Researcher: The site on this target, a FeoC-like transcriptional regulator from Chromatiaceae, includes the methionine that begins its chain, with a greasy side chain and backbone groups free for hydrogen bonding.

The target is: MLADVRAYLRERPLASLQDIALHLKVPPEVAQELCAVWVRKGRAERIDCASGCANCQLCQGPPAELYRWRD

The starting design, a 93-residue minibinder, is: MDPEYVKKRLRDAIREAEEEEMDAPAMLAVHKWAIDQLAILAENRLGRKIKKFRRKRRKLEKKYRKDPSKAKEVKKELKKLRRELKKALDLLN

Modelled complex:
């Protein structure tokens, strides 16, 4: 699970929590906690896109919780 | 969903939680998912064990939420619970 998150994020520039959960075949709350492990280790970045965020250049869709791998 | 695929996913999740350093919130989330998958797989079997597993996990979640400094103790207890989950899964073979 934890290594699967790393591999998924390394293969792409950006991924939503929803896509990560679908890839892992787990509920979003499980995927979120697994992503949080990598964020706390400094290996991934969480990007929160809120509804109505005018300055969210990465957030060009609905409000979403996004993750990006840090090399 | 194929029961053999669910068994494989559950075994892999249990093994990964043991082999990689997860923190307490991640372990709690994975254990909740693992118990729910075991309940689906067991159908009407193991009812008392599953109820006990849910109670133990919920108690550990409350302990962590009230006092995050107890993370090490909570992780130790979750590792014991993980071993019980593995034994219960083996009973379904």

How do they meet?

Modeller: All structures and binding changes here are computed predictions, not measurements. The binder's first helix runs past the target's Met1, Leu24 and Lys25. In the following loop, Met22 touches the target's Leu2 and Leu34, and Asp23 pairs with its Arg40. The second helix lays Trp33 on the target's Met1, Val26, Pro27 and Val30. Each variant is built on the best design so far, the reference, and all substitutions are in the binder.

Researcher: Does R9Q with V74A improve, impair or maintain binding?

Modeller: It is predicted to improve it, and becomes the reference. Arg9, in the first helix, hydrogen-bonds to the backbone of the target's Leu24. Gln9 rests on the target's Met1 instead, and the binder's Tyr5 takes over the Leu24 bond. The binder's Ala13 and Glu20 lose contacts, and Asp12 replaces Glu16 as the acid near the target's Asp4. Position 74, in the fourth helix, makes no lasting contact, though this pair alone cannot apportion credit.

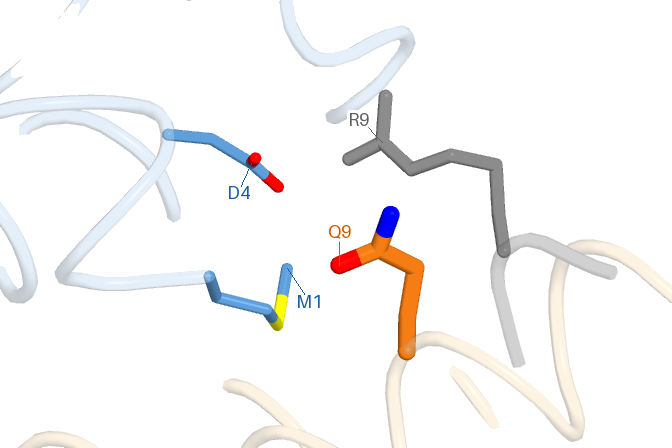
R9Q near the target's Met1 and Asp4, with the old binder laid onto the new pose, the old side chain gray, the new one orange and target residues blue. Only one of the repeated predictions is pictured each time, with dashes for its possible hydrogen bonds; the description keeps to bonds found in a majority of the models.

Researcher: A colleague thinks M22L binds more poorly than the reference. Is that so?

Modeller: Yes, by prediction. Met22 reaches from the loop to both Leu2 and Leu34 of the target, while leucine keeps only Leu2. The binder's Ala26 gains a contact with the target's Glu33, but the longer, flexible methionine seems better at spanning this hydrophobic patch.

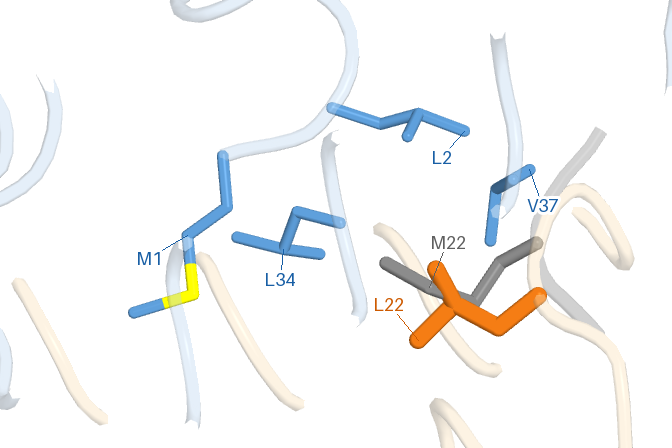
M22L beside the target's Met1, Leu2, Leu34 and Val37.

Researcher: Would E16M with W33E outcompete the reference?

Modeller: No, it is expected to lose heavily, and no reliable bound arrangement emerges. In the reference, first-helix Glu16 hydrogen-bonds to the backbone of the target's Met1, Leu2 and Ala3, which methionine cannot mimic. Trp33 covers the target's Val26, Pro27 and Val30, a nonpolar surface ill-suited to glutamate. Either loss could be responsible.

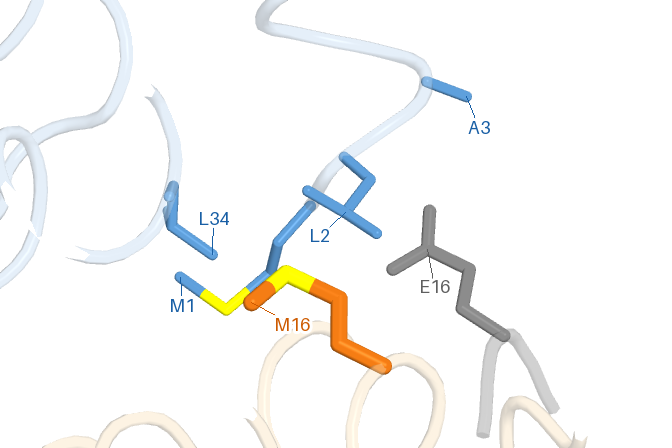
E16M, laid onto the earlier pose, with the target's Met1, Leu2, Ala3 and Leu34.

Researcher: Is E21L with M22D predicted to be an improvement?

Modeller: No, a large step backward. In the loop, Leu21 settles against the target's Leu2, which Glu21 only grazes, but Asp22 gives up methionine's hold on Leu2 and Leu34. The binder's Tyr5 bond and Gln9 contact also go. A short, charged side chain probably suits those leucines poorly, although the substitutions are not separated.

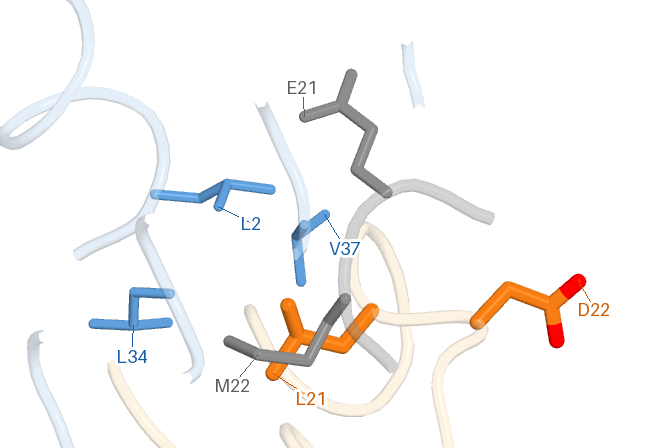
E21L and M22D near the target's Leu2, Leu34 and Val37, with the old binder laid onto the new pose.

Researcher: Does Q9A undermine what the reference does well?

Modeller: Yes, predicted binding weakens. Gln9 lies against the target's Met1, whereas alanine hardly reaches it. In this setting, the smaller side chain may leave that methionine too little cover.

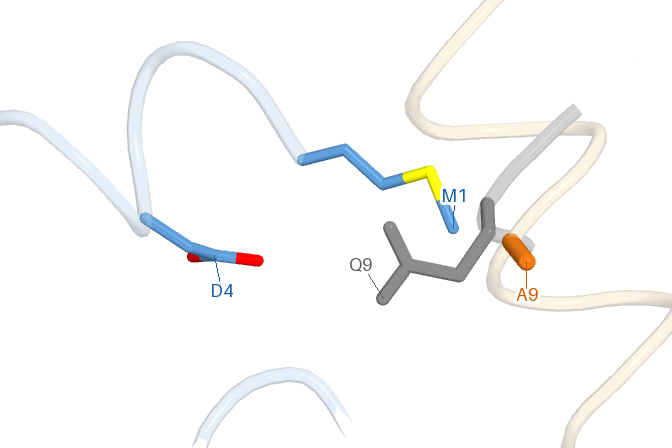
Q9A beside the target's Met1 and Asp4.

Researcher: Where does Q9R stand relative to the reference?

Modeller: Far behind it in the predictions. Arg9 leaves the target's Met1 and reclaims the Leu24 backbone bond, which the binder's Tyr5 loses. The binder's Glu16 also drops its bond to the target's Leu2 and again nears Asp4. Since Ala74 stays in place, this points to position 9 as the source of the earlier gain.

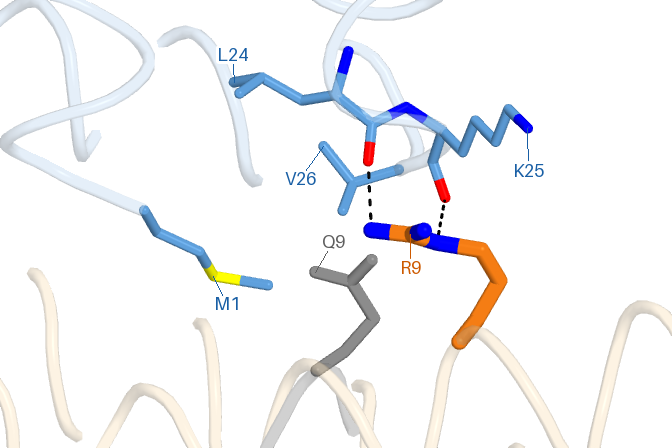
Q9R with the target's Met1, Leu24, Lys25 and Val26, the old binder laid onto the new pose.

Researcher: What is your estimate for R82A?

Modeller: It likely improves binding, as modelled, and becomes the reference. Position 82, in the fourth helix, has no stable target contact with either side chain. The binder's Ala26 now meets the target's Glu33, but that also happens in losing variants, so the contacts do not explain the gain.

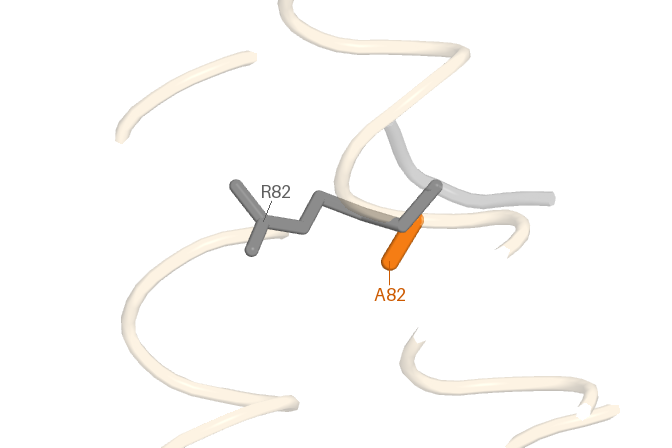
R82A, with no target residue close enough to draw.

Researcher: Is my colleague right that Q9E with A29R binds more poorly?

Modeller: Yes, predicted binding is much weaker. Second-helix Ala29 fits against the target's Val30 and Glu33. Arg29 forms a salt bridge with Glu33 and touches the target's Glu29, but leaves Val30. Glu9 trades the target's Met1 for a place near Asp4, a like charge. The binder shifts, gaining contacts through Glu20 while Tyr5 lets go of the target's Leu24 and Lys25. Repulsion, bulk or both may outweigh the new salt bridge.

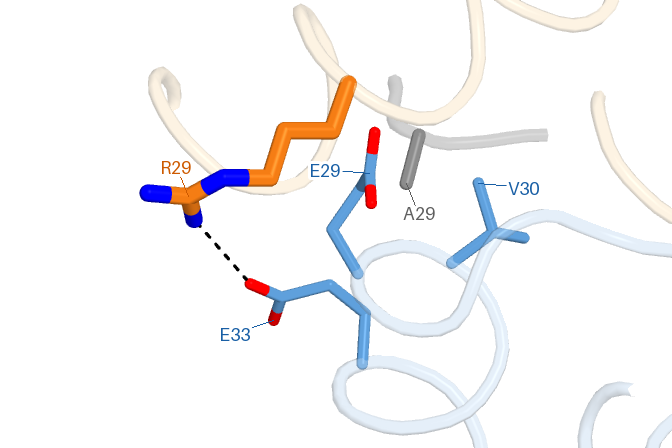
A29R with the target's Glu29, Val30 and Glu33.

Researcher: Would Q9A, V30L and L60I together outcompete the reference?

Modeller: Yes, the prediction is that they would, and all three carry forward. Ala9 and second-helix Leu30 both sit against the target's Met1, as Gln9 and Val30 did. Position 60, in the third helix, stays off the target. Q9A alone lost ground earlier, so context matters. Perhaps the longer leucine makes up for the smaller alanine around Met1, but no variant isolates it.

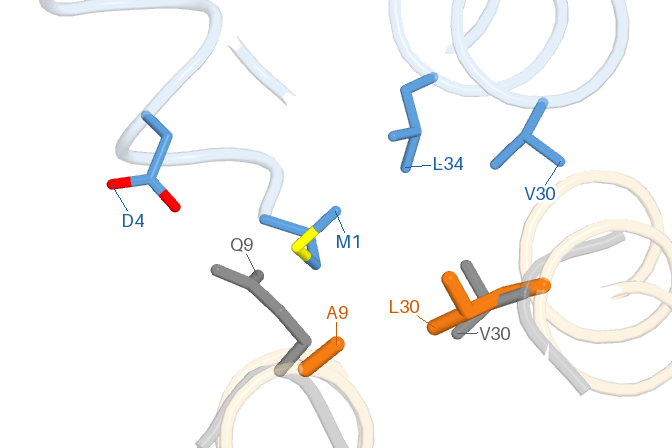
V30L and Q9A with the target's Met1, Asp4, Val30 and Leu34.

Researcher: Is E21I with D23L an improvement on this reference?

Modeller: No, it is a large predicted setback, with no dependable placement on the target. In the reference loop, Glu21 only brushes the target's Leu2, Val37, Trp38 and Lys41, while Asp23 makes a salt bridge with its Arg40. Leucine cannot form that pair, which may be the main cost, though both substitutions remove a negative charge near basic target residues.

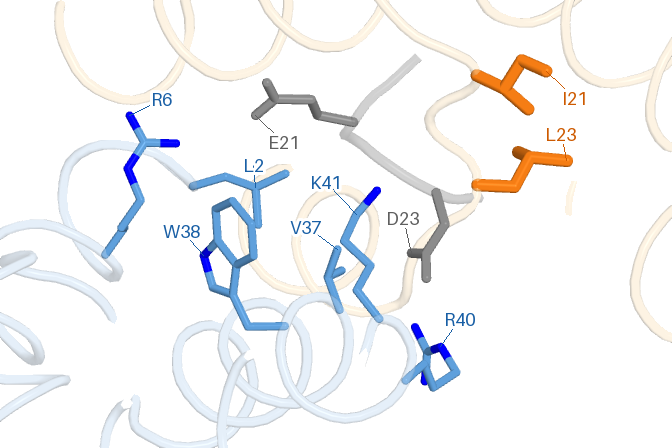
E21I and D23L, laid onto the earlier pose, near the target's Leu2, Val37, Trp38, Arg40 and Lys41.

Researcher: Does E16K with A26Y undermine the reference's hold?

Modeller: Yes, severely in the prediction, which finds no convincing complex. Glu16 accepts hydrogen bonds from the backbone of the target's first three residues, whereas lysine is a donor and brings positive charge to the chain's amino end. Tyrosine may also crowd the spot where second-helix Ala26 meets the target's Glu33.

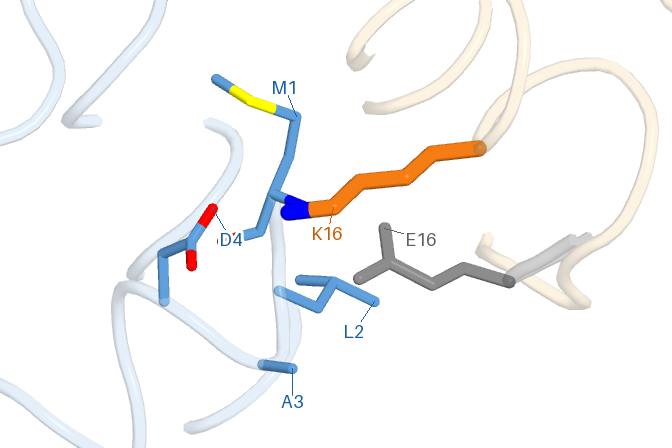
E16K, laid onto the earlier pose, with the target's Met1, Leu2, Ala3 and Asp4.

Researcher: Where does E16I with A29Y stand?

Modeller: Far behind the reference in predicted binding, with its position on the target unresolved. Isoleucine cannot make Glu16's hydrogen bonds, and tyrosine may be too large for Ala29's place against the target's Val30 and Glu33. Every replacement of Glu16 so far ends this way, which suggests it anchors the binder, but each comes with a second substitution.

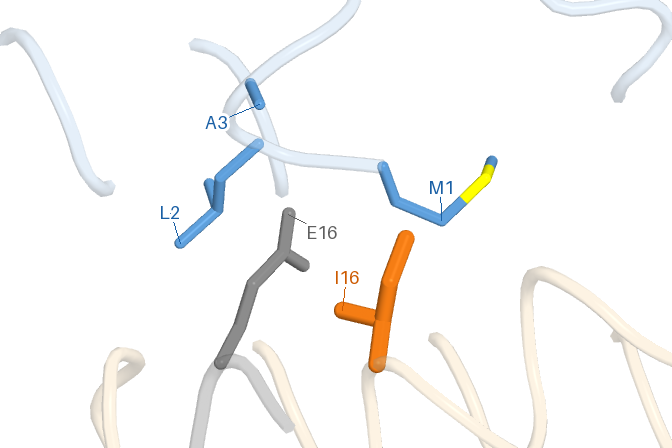
E16I, laid onto the earlier pose, with the target's Met1, Leu2 and Ala3.

Researcher: Does L85Q improve, impair or maintain binding?

Modeller: It is expected to maintain it, so the reference stays. Neither leucine nor the more polar glutamine engages the target from this fourth-helix position.

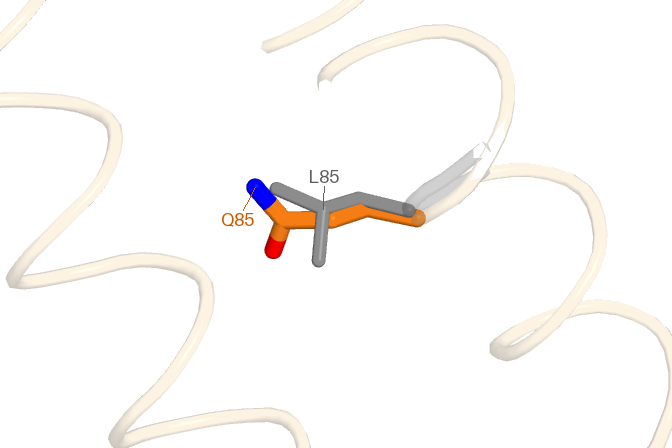
L85Q, with no target residue close enough to draw.

Researcher: My colleague expects E43K to bind more poorly. Do you agree?

Modeller: No, predicted binding is comparable, and it is not adopted. The charge reverses at a loop position with no persistent target contact, so presumably no pairing across the interface is affected.

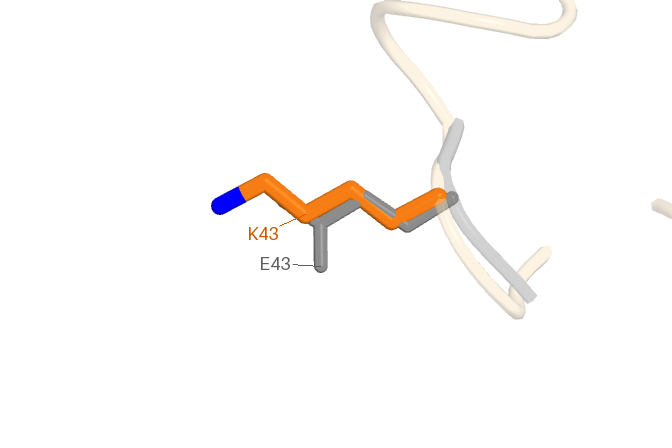
E43K, with no target residue near enough to show.

Researcher: Would E21G outcompete the reference?

Modeller: Plausibly not; they are modelled as evenly matched, and the reference stands. Glycine still skims the target's Leu2 and Val37, losing only faint contacts with Trp38 and Lys41. Glu21 therefore looks dispensable, which throws more suspicion on M22D and D23L in the earlier pairs, though bulky residues at 21 could have costs of their own.

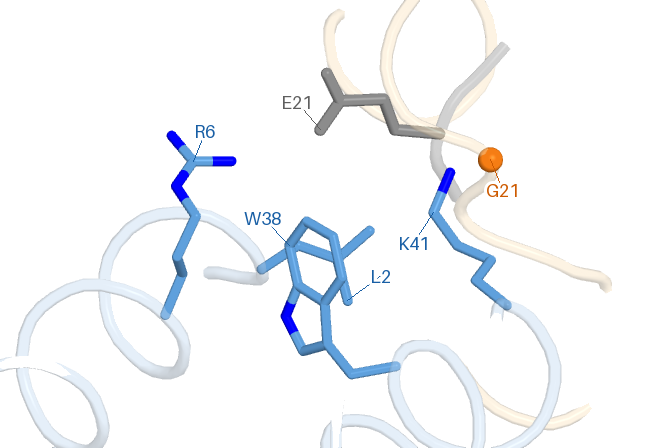
E21G near the target's Leu2, Arg6, Trp38 and Lys41.

Researcher: Is K8R predicted to be an improvement?

Modeller: No, it is roughly equal, so Lys8 stays. From the first helix, both lysine and arginine form a salt bridge with the target's Asp4. Either positive side chain appears to serve.

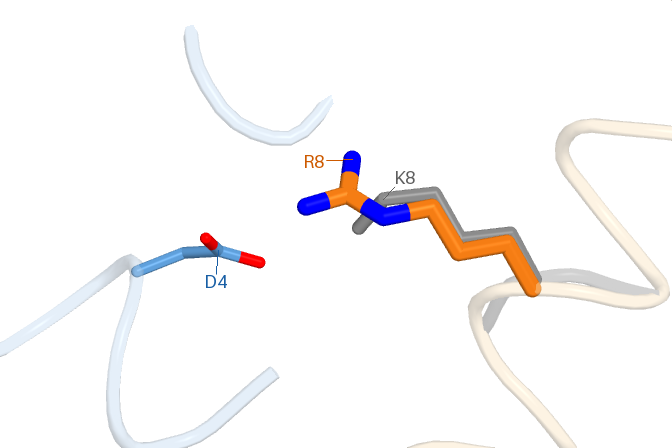
K8R with the target's Asp4.

Researcher: Does E84K undermine the reference's binding?

Modeller: No, it keeps pace in the predictions, without displacing the reference. This fourth-helix position holds no contact with the target in either form, which fits its tolerance of the opposite charge.

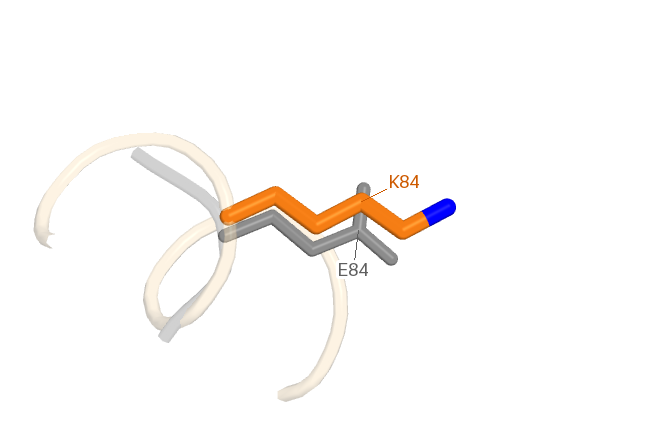
E84K, with no target residue close enough to draw.

Researcher: Where does the variant with D12N, A26G and L30I stand?

Modeller: Far behind the reference, by prediction. First-helix Asn12 removes a like charge near the target's Asp4, but only grazes Met1. Gly26 loosens alanine's contact with the target's Glu33 and may weaken the second helix. Ile30 touches the target's Leu34 instead of Met1, and the binder's Met22 loses Leu34. Disrupted hydrophobic packing is a reasonable explanation, but no single substitution can be blamed.

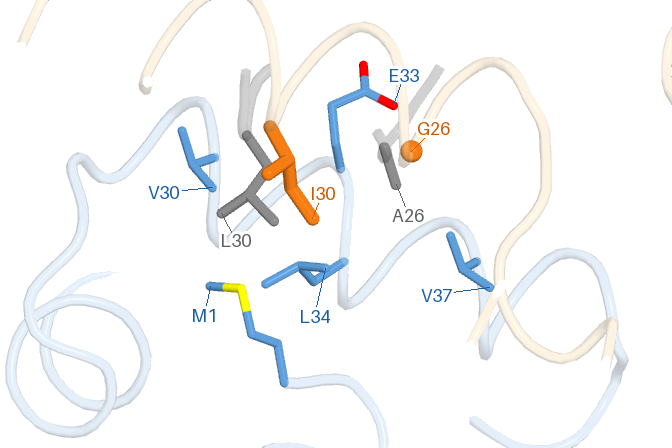
L30I and A26G with the target's Met1, Val30, Glu33, Leu34 and Val37.

Researcher: Which design is best overall?

Modeller: The one carrying R9A, V30L, L60I, V74A and R82A relative to the start. It is predicted to bind far better than the starting design, with a confidently modelled interface.

Its sequence is: MDPEYVKKALRDAIREAEEEEMDAPAMLALHKWAIDQLAILAENRLGRKIKKFRRKRRKIEKKYRKDPSKAKEAKKELKKLARELKKALDLLN

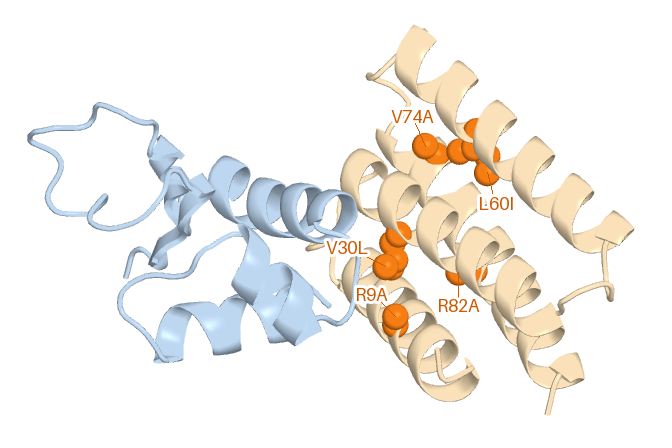
The whole final complex, with the target pale blue, the binder pale orange and side chains that differ from the start as orange spheres.

Researcher: What does this target want from a binder?

Modeller: The predictions favor a binder that grips the start of the target's chain. Glutamate at 16 accepts backbone hydrogen bonds there, while Leu30 and Ala9 rest on the target's Met1. With valine at 30, glutamine does better than alanine at 9. Methionine at 22 spans the target's Leu2 and Leu34, and tryptophan at 33 covers its Val26, Pro27 and Val30. Alanines at 26 and 29 fit closely against the target's Glu33. Around this core, Tyr5 bonds to the target's Leu24 backbone, a positive residue at 8 pairs with its Asp4, and Asp23 pairs with its Arg40.

The clearest things to avoid are arginine at 9 and leucine at 22. Evidence from combined substitutions also argues against replacing Glu16, Asp23 or Trp33, acids at 9 or 22, bulky residues at 26 or 29, and Gly26 together with Ile30 and Asn12. Positions away from the interface mostly tolerate change, although alanine at 82 is favored for reasons the contacts do not reveal.